Designing an antibody against a bacterial sterol carrier protein

A phenylalanine on one of its helices, next to a methionine, gives this bacterial sterol carrier protein a distinctive greasy patch for an antibody Fv to cover. All structures and binding effects described here are computed, not measured.

Target: MSDIGGIVAGIKEKMKAEPDRVAKLAGLTATYQFNLSGEGGGGFYVSIADGVATIEEGTIDSPKCTVSVSLDNFTKITEGKLNPTAAFMSGQLKVSGDMSLAMKLQSIIG

Starting design: VH: EVQLLESGGGLVQPGGSLRLSCAASGFSFSKYIFSWVRQAPGKGLEWVSAIIDRNDYRYYADSVKGRFTISRDNSKNTLYLQMNSLRAEDTAVYYCAKDTGDEGDEDFWGQGTLVTVSS VL: DIQMTQSPSSLSASVGDRVTITCRASQSIHQFLNWYQQKPGKAPKLLIYAADKLDSGVPSRFSGSGSGTDFTLTISSLQPEDFATYYCQQVYFLPITFGQGTKVEIK

Co-folded model of the target and the binder:
């Protein structure tokens, strides 16, 4: 069973429910690729421009920032059960590309 | 026994340079994440620089970016901080600190080394 | 960067008193907050991690609570050796940041 559709839908609902998160996107133009490993994993991407975030399943060309993490650990991060900073520091979560963009996304989705 | 020992501090004029060392003993240095934390006299703590993954990512606080360079030598179990273009505001005790990547439940700090930048 | 604001900046208390120190984060950090104790001339020592978990060997008179943005360190019965400065630290966002500290003095 693919959990990526559920993850994308959940992020969309969170953005609708918490307008202040969207306000933090003002002035940010970025593309993020998420690659979730393990059973039920897959890719999705987040495109941010003009204070609007678009989230879709799949892979985007030339993302500014790529985040790789297991589906299980990603789920724990979104539930507040795993610290994404600790996961990054230990190598459980890997980031490539623009690190300053990664820190901004963490601030928004935390 | 597990130890972190900082060295290389001292008195330097503005614009000068120093290299700090943090020697680790009692564990494998390459398995852990290390950082430099500084404390100006009478002030709080500031996380200054870290090596988060071997050779892939080095973090610098904005206040030191471009002037400080963190590095490590795993064969010597030693972390380094090269500090160039020093300013009076860099005056502080510099601590080396170890993190396991767990949510902060393991704590090893060195004794600190004092850097004084005075004109 | 995440601002960590401690209150009070200093306090005086007697041995045996209950002491409460607060820490507020400028954004939610969930439970990913540590408390440190620092005595003059010494490195900081971890007391509490994950907001409410005691580090090994820390006396049970220390406790932590809170989540989100508001956190509390409590010393249930202050002892002479608790005379120190206490710092909160958030470890959720990079850069890692500390509160400005709370100095605890014994009357």
């Amino acid at each position: 069973m693919s959990d990526i559709g559920g993850i994308v839908a959940g992020i969309k609902e969170k953005m609708k429910a918490e307008p202040d998160r969207v306000a933090k996107l003002a002035g940010l133009t970025a593309t993020y690729q998420f690659n979730l490993s393990g059973e039920g994993g897959g890719g999705f991407y987040v495109s941010i421009a003009d204070g609007v975030a678009t989230i879709e399943e799949g892979t985007i060309d030339s993302p500014k920032c790529t985040v790789s993490v297991s589906l299980d650990n990603f789920t724990k991060i979104t539930e507040g059960k795993l610290n994404p900073t600790a996961a990054f520091m230990s190598g459980q979560l890997k980031v490539s590309g623009d690190m300053s963009l990664a820190m901004k996304l963490q601030s928004i989705i935390g | 026994e597990v130890q972190l020992l900082e060295s290389g501090g001292g008195l330097v004029q503005p614009g000068g340079s120093l290299r700090l060392s943090c020697a680790a003993s009692g564990f494998s240095f390459s398995k852990y994440i290390f950082s430099w934390v500084r404390q100006a006299p009478g002030k709080g703590l500031e996380w200054v620089s870290a090596i988060i993954d071997r050779n892939d990512y080095r973090y610098y606080a904005d206040s030191v970016k471009g002037r400080f360079t963190i590095s490590r030598d795993n064969s010597k179990n030693t972390l380094y901080l090269q500090m160039n273009s020093l300013r009076a505001e860099d005056t502080a005790v510099y601590y080396c600190a170890k993190d396991t990547g767990d949510e902060g439940d393991e704590d090893f700090w060195g004794q600190g080394t004092l850097v004084t930048v005075s004109s | 960067d995440i601002q960590m604001t401690q209150s009070p900046s200093s306090l005086s208390a007697s041995v045996g008193d209950r002491v409460t120190i607060t820490c507020r984060a400028s954004q939610s950090i969930h439970q990913f907050l540590n408390w440190y104790q620092q005595k003059p001339g010494k490195a900081p020592k971890l007391l509490i991690y994950a907001a409410d978990k005691l580090d090994s060997g820390v006396p049970s008179r220390f406790s932590g609570s809170g989540s989100g943005t508001d956190f509390t360190l409590t010393i249930s019965s202050l002892q002479p050796e608790d005379f120190a400065t206490y710092y909160c630290q958030q470890v959720y966002f990079l850069p890692i940041t500390f509160g400005q500290g709370t100095k605890v003095e014994i009357k």

Numbering is sequential along each chain. HC and LC mark the antibody's heavy and light chains, and residues without either label belong to the target. Initially, HC I33, HC I52 and HC Y57 gather around that patch, F88 and M89, while the LC loops reach G80 to T85 and the helix bearing Q106. Each candidate is compared with the template, the best design so far.

Problem: What do LC F32T and LC F93R do to the starting design?

Solution: They are predicted to diminish binding greatly. The LC F32 ring lies against G80, L82 and N83, and LC F93 against Q106 and S107. Small threonine and charged arginine may be poor replacements, but no reliable pose emerges to show their contacts.

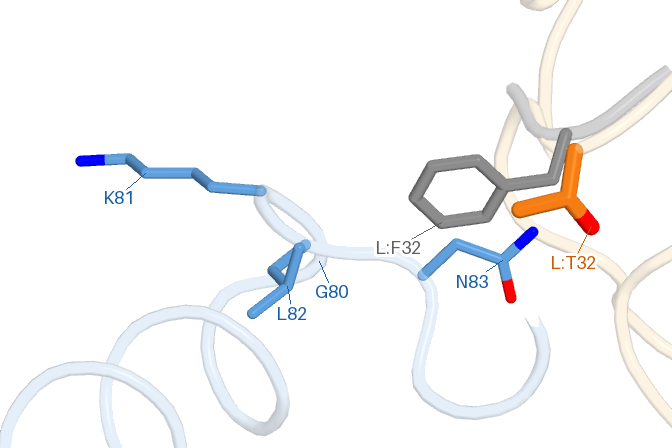
LC F32T overlaid on the earlier pose near G80, L82 and N83, with the old side chain gray, the new one orange and the target blue. Dashes in these pictures mark polar contacts in a single prediction; the discussion ignores those that don't recur across predictions.

Problem: How do HC G101N and LC F32L fare?

Solution: They come out far behind in the prediction, with no dependable pose. HC G101 only grazes A86, though glycine may give its loop useful flexibility. Leucine keeps LC position 32 hydrophobic but lacks the ring's flat face. Either change could be responsible.

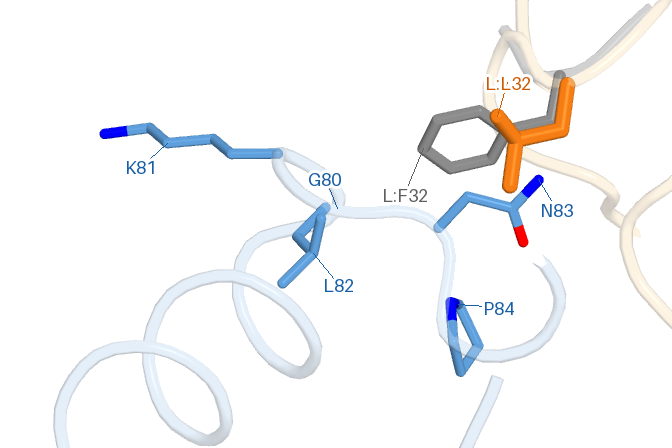
LC F32L overlaid on the earlier pose near G80, L82 and N83.

Problem: What follows from LC F93W with LC L94R?

Solution: The pair underperforms badly in silico, and its placement is uncertain. LC L94 nestles against T85, F88 and M103, a largely nonpolar setting that probably suits arginine poorly. Tryptophan may also be too bulky beside Q106.

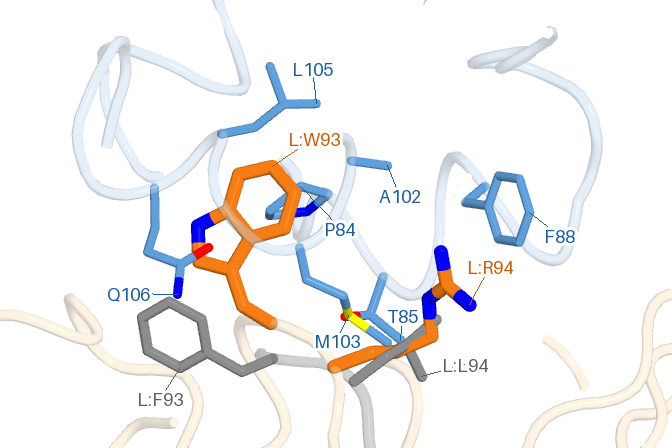
LC F93W and LC L94R near T85, F88, M103 and Q106.

Problem: What is the effect of HC K31S and LC H30Y?

Solution: They are predicted to boost binding, and this candidate becomes the template. LC H30 merely brushes G80 and G110, whereas tyrosine rests on G80, plausibly because glycine leaves its backbone accessible to a ring. HC R54 also gains contact with S90. HC position 31 makes no lasting contact before or after, but an indirect contribution remains possible.

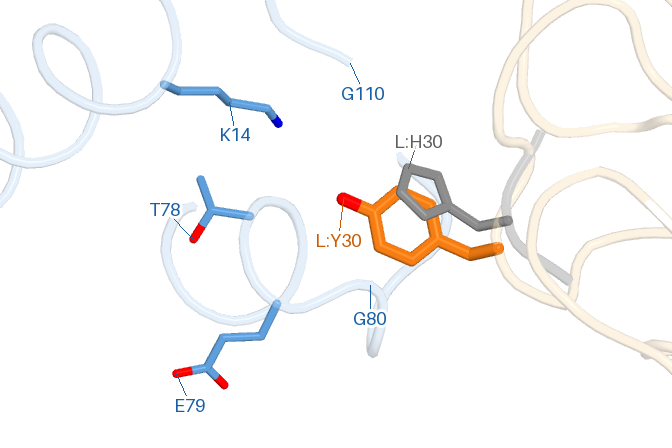
LC H30Y near E79, G80 and G110.

Problem: How does the template respond to HC R54N and LC Y92A?

Solution: The combination is predicted to be very harmful and yields no trustworthy pose. HC R54 lies along M89 and S90, while LC Y92 covers P84 and hydrogen-bonds to T85 through its backbone. Both replacements are shorter, so lost packing is a plausible cause.

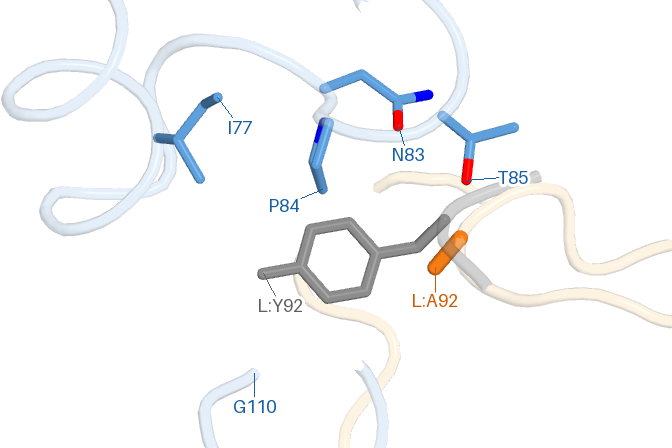
LC Y92A overlaid on the earlier pose near P84 and T85.

Problem: What about HC R54Q with LC L94Y?

Solution: This candidate falls far behind in the prediction, without a settled pose. Glutamine lacks arginine's reach and charge beside M89 and S90, and tyrosine may crowd the space leucine fills among T85, F88 and M103.

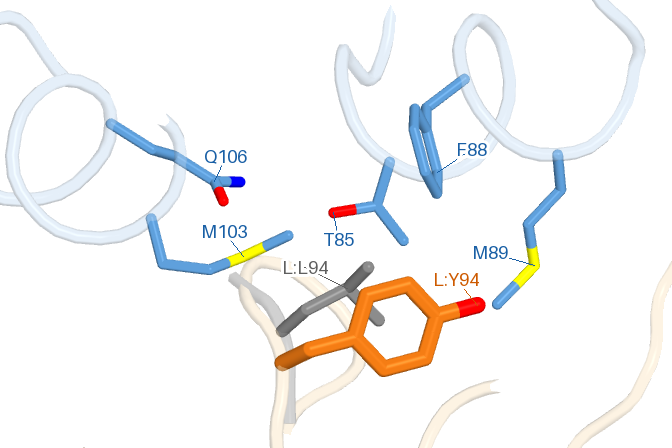
LC L94Y overlaid on the earlier pose near T85, F88 and M103.

Problem: What happens with HC Y57A and LC Y92N?

Solution: Predicted binding drops sharply, and the Fv cannot be placed reliably. The substitutions remove one ring from F88 and M99 and another from P84. Small or polar side chains probably cover these nonpolar surfaces less well.

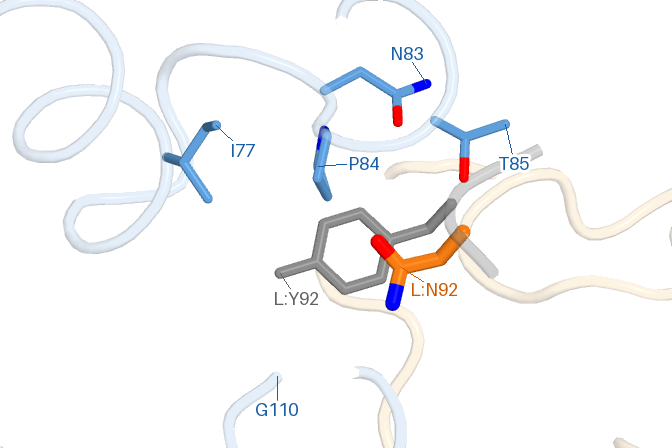
LC Y92N overlaid on the earlier pose near P84 and T85.

Problem: Where do HC Y32A and LC F93I lead?

Solution: The candidate outperforms the template in silico and replaces it. LC F93 leans on Q106, whereas isoleucine meets S107 and G110, and LC Y92 now reaches G110 too. A compact, branched side chain may fit better against the target's C-terminal end. HC position 32 has no stable contact in either form, yet the credit cannot be divided.

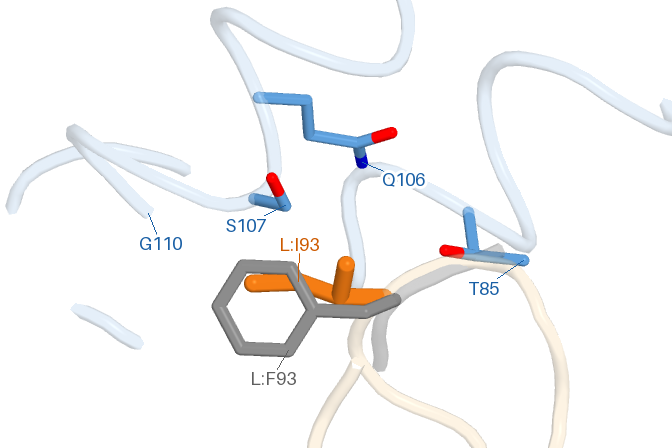
LC F93I near Q106, S107 and G110.

Problem: What comes of HC N55V and LC F32W?

Solution: They are predicted to diminish binding. In the template, HC N55 hydrogen-bonds to the backbone of F88, L93 and V95 and touches F88 and K94. Valine, having no polar side-chain group, keeps only the packing on F88. Tryptophan retains L82 and N83 but loses G80. LC Y30 gains a backbone bond from G110, apparently too little compensation as LC Y92 and LC I93 leave that residue.

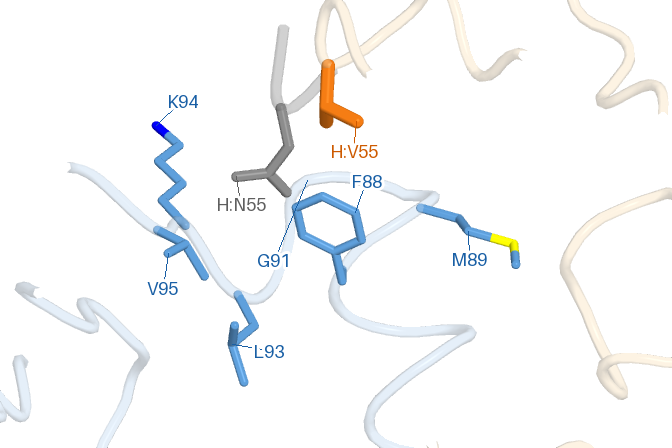
HC N55V near F88, L93, K94 and V95.

Problem: How do HC Y57A and HC G104L perform together?

Solution: They underperform by a wide margin in silico. Alanine gives up F88 and M99, and HC N55 loses several contacts, including its bond to L93. Leucine adds packing on T85, A86 and M89 where glycine had none, and HC Y59 reaches F88. These gains apparently cannot replace what is lost.

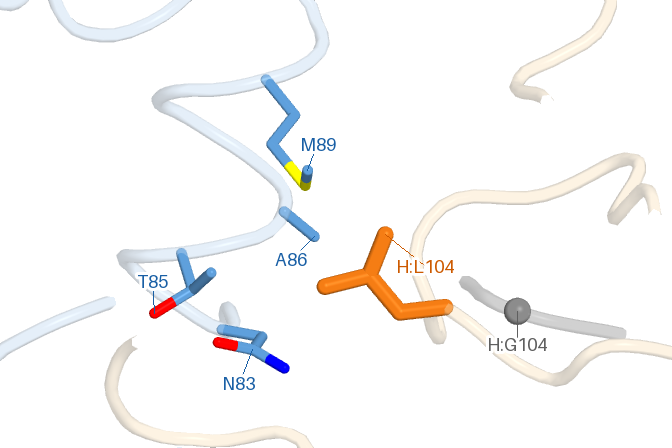
HC G104L near T85, A86 and M89.

Problem: What do LC Y30K and LC V91L change?

Solution: They are predicted to be harmless but no better, so the template stays. Lysine only skims I77, G80 and G110, and LC F32 loses G80, perhaps offset by a new backbone bond from LC Y92 to Q106. LC position 91 keeps its bond to N83, which uses the antibody's backbone and so need not depend on valine.

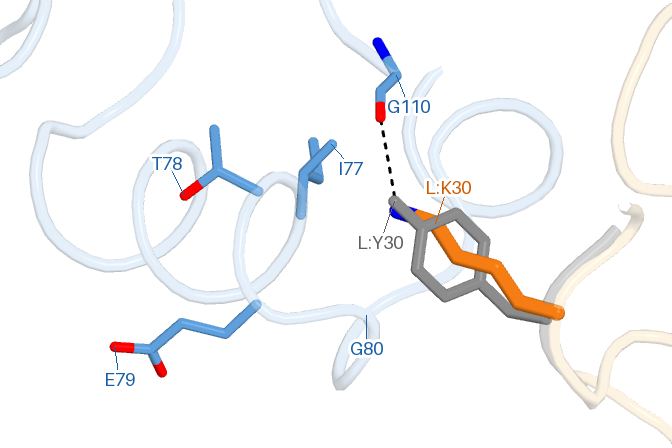
LC Y30K near I77, G80 and G110.

Problem: What is the outcome of HC Y57L with LC Q27H?

Solution: The pair is predicted to be strongly harmful. Leucine still touches F88 and M99. Histidine packs against and hydrogen-bonds to K24, where glutamine only brushed R21, S107 and G110. LC I93 loses G110, but the contacts hardly explain so large a decline.

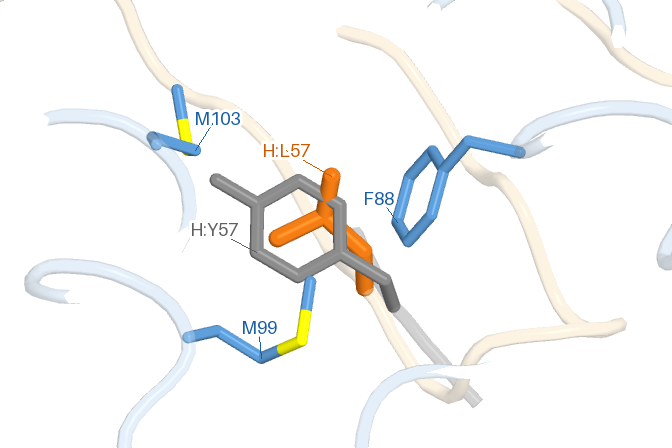
HC Y57L near F88, M99 and M103.

Problem: How do HC R54F and LC Y92F compare with the template?

Solution: They trail far behind in the prediction, with no credible pose. HC R54 lies on S90 and bonds to K94 through its backbone, and a rigid ring may fit poorly there. LC Y92F removes only a hydroxyl from the ring covering P84 and G110, but its separate effect is unknown.

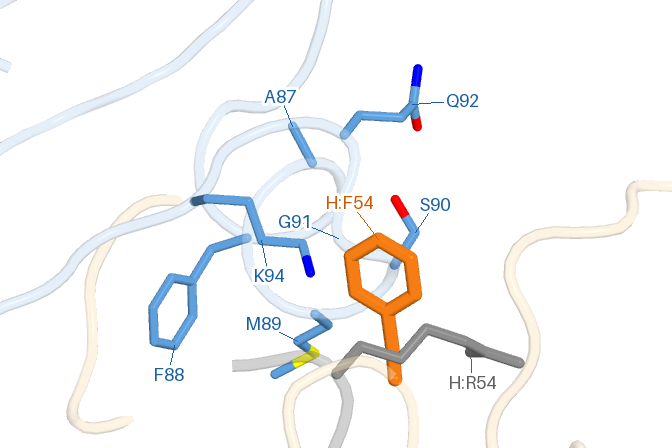
HC R54F overlaid on the earlier pose near M89, S90 and K94.

Problem: What results from HC R54Y and HC N55Y?

Solution: A steep loss of binding is predicted, and the pose is unresolved. Two bulky rings may crowd the surface around S90 and K94, and tyrosine is unlikely to reproduce asparagine's close bonds to the backbone of F88, L93 and V95.

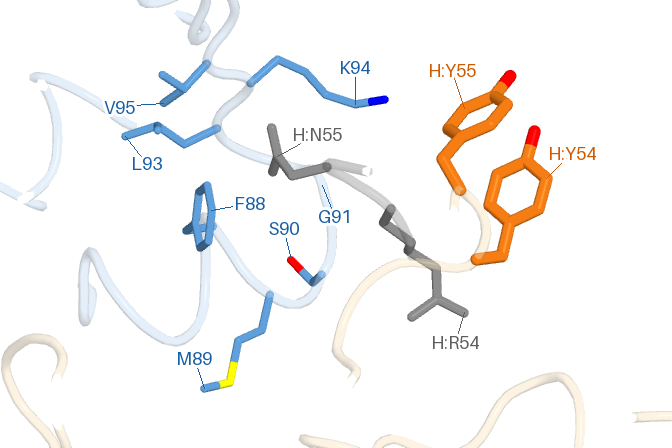
HC R54Y and HC N55Y overlaid on the earlier pose near F88, S90, L93 and V95.

Problem: What do LC Y30G and LC L94Y bring?

Solution: They underperform severely in silico and give no firm pose. Glycine removes the ring from G80, but lysine was tolerated there, so suspicion leans toward tyrosine crowding T85, F88 and M103. Neither substitution is tested alone.

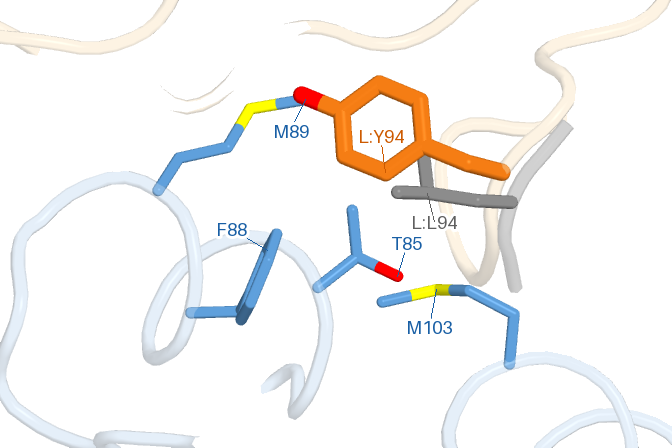
LC L94Y overlaid on the earlier pose near T85, F88 and M103.

Problem: What is the effect of HC D102S with LC Y30K?

Solution: The candidate comes out about level in the prediction and is not adopted. Serine gives up only a glancing contact with A86. Lysine again sits loosely by I77 and G80, with LC F32 losing G80 and LC Y92 gaining its backbone bond to Q106. Both positions appear fairly tolerant.

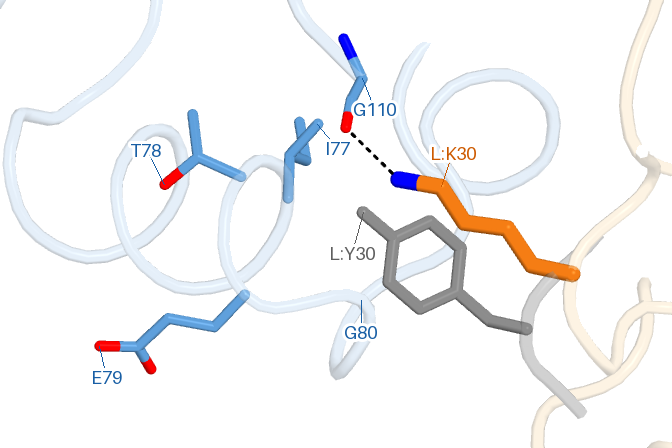
LC Y30K near I77, G80 and G110.

Problem: How do HC Y57L and LC F32W fare?

Solution: They are predicted to diminish binding greatly. Leucine holds F88 but loses M99, tryptophan holds L82 and N83 but loses G80, and LC I93 leaves G110. Staying hydrophobic seems insufficient when the shape changes.

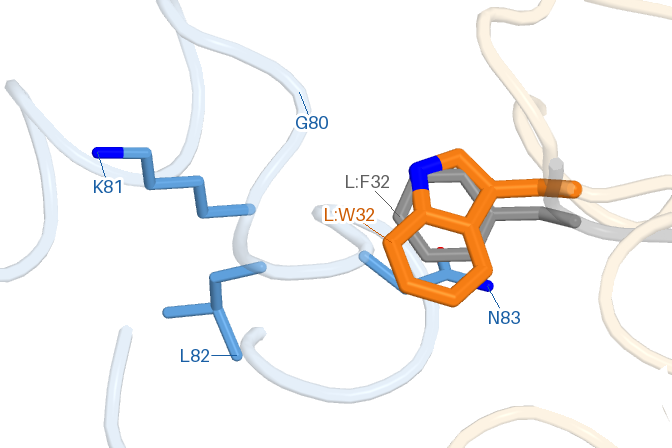
LC F32W near G80, L82 and N83.

The best design overall carries HC K31S, HC Y32A, LC H30Y and LC F93I. It comes out far ahead of the start in the prediction, with moderate confidence in its modelled interface.

Final design: VH: EVQLLESGGGLVQPGGSLRLSCAASGFSFSSAIFSWVRQAPGKGLEWVSAIIDRNDYRYYADSVKGRFTISRDNSKNTLYLQMNSLRAEDTAVYYCAKDTGDEGDEDFWGQGTLVTVSS VL: DIQMTQSPSSLSASVGDRVTITCRASQSIYQFLNWYQQKPGKAPKLLIYAADKLDSGVPSRFSGSGSGTDFTLTISSLQPEDFATYYCQQVYILPITFGQGTKVEIK

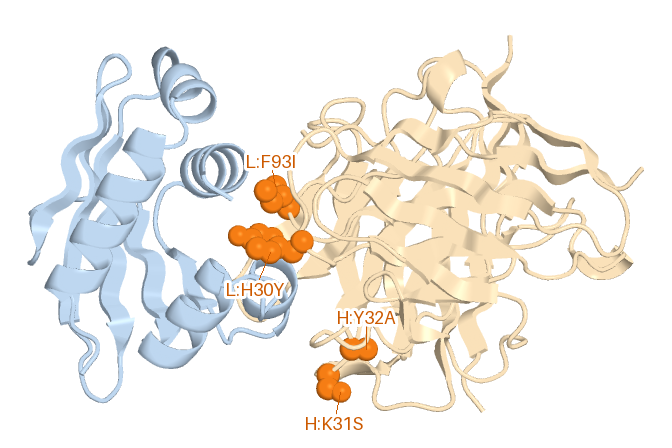
The final complex, with the target pale blue, the antibody pale orange and side chains that differ from the start as orange spheres.

What does this target want from a binder? The predictions favor hydrophobic cover for F88 and M89, supplied by HC I33, HC W47, HC I52, the ring of HC Y57 and a leucine at LC 94. Alongside, they favor a small amide at HC 55 to bond with the target's backbone and a long, flexible arginine at HC 54.

Toward G80, P84 and G110, they favor phenylalanine at LC 32, tyrosine at LC 92 and compact isoleucine at LC 93, with hydrogen bonds from LC Q31 and the backbone of LC 91 and LC 92. LC 30 accepts tyrosine or lysine. The predictions argue against shrinking HC Y57 or LC Y92, resizing LC F32, putting bulk or charge at LC 94, or losing the amide of HC N55. Because substitutions come in pairs, each single-position preference remains an inference.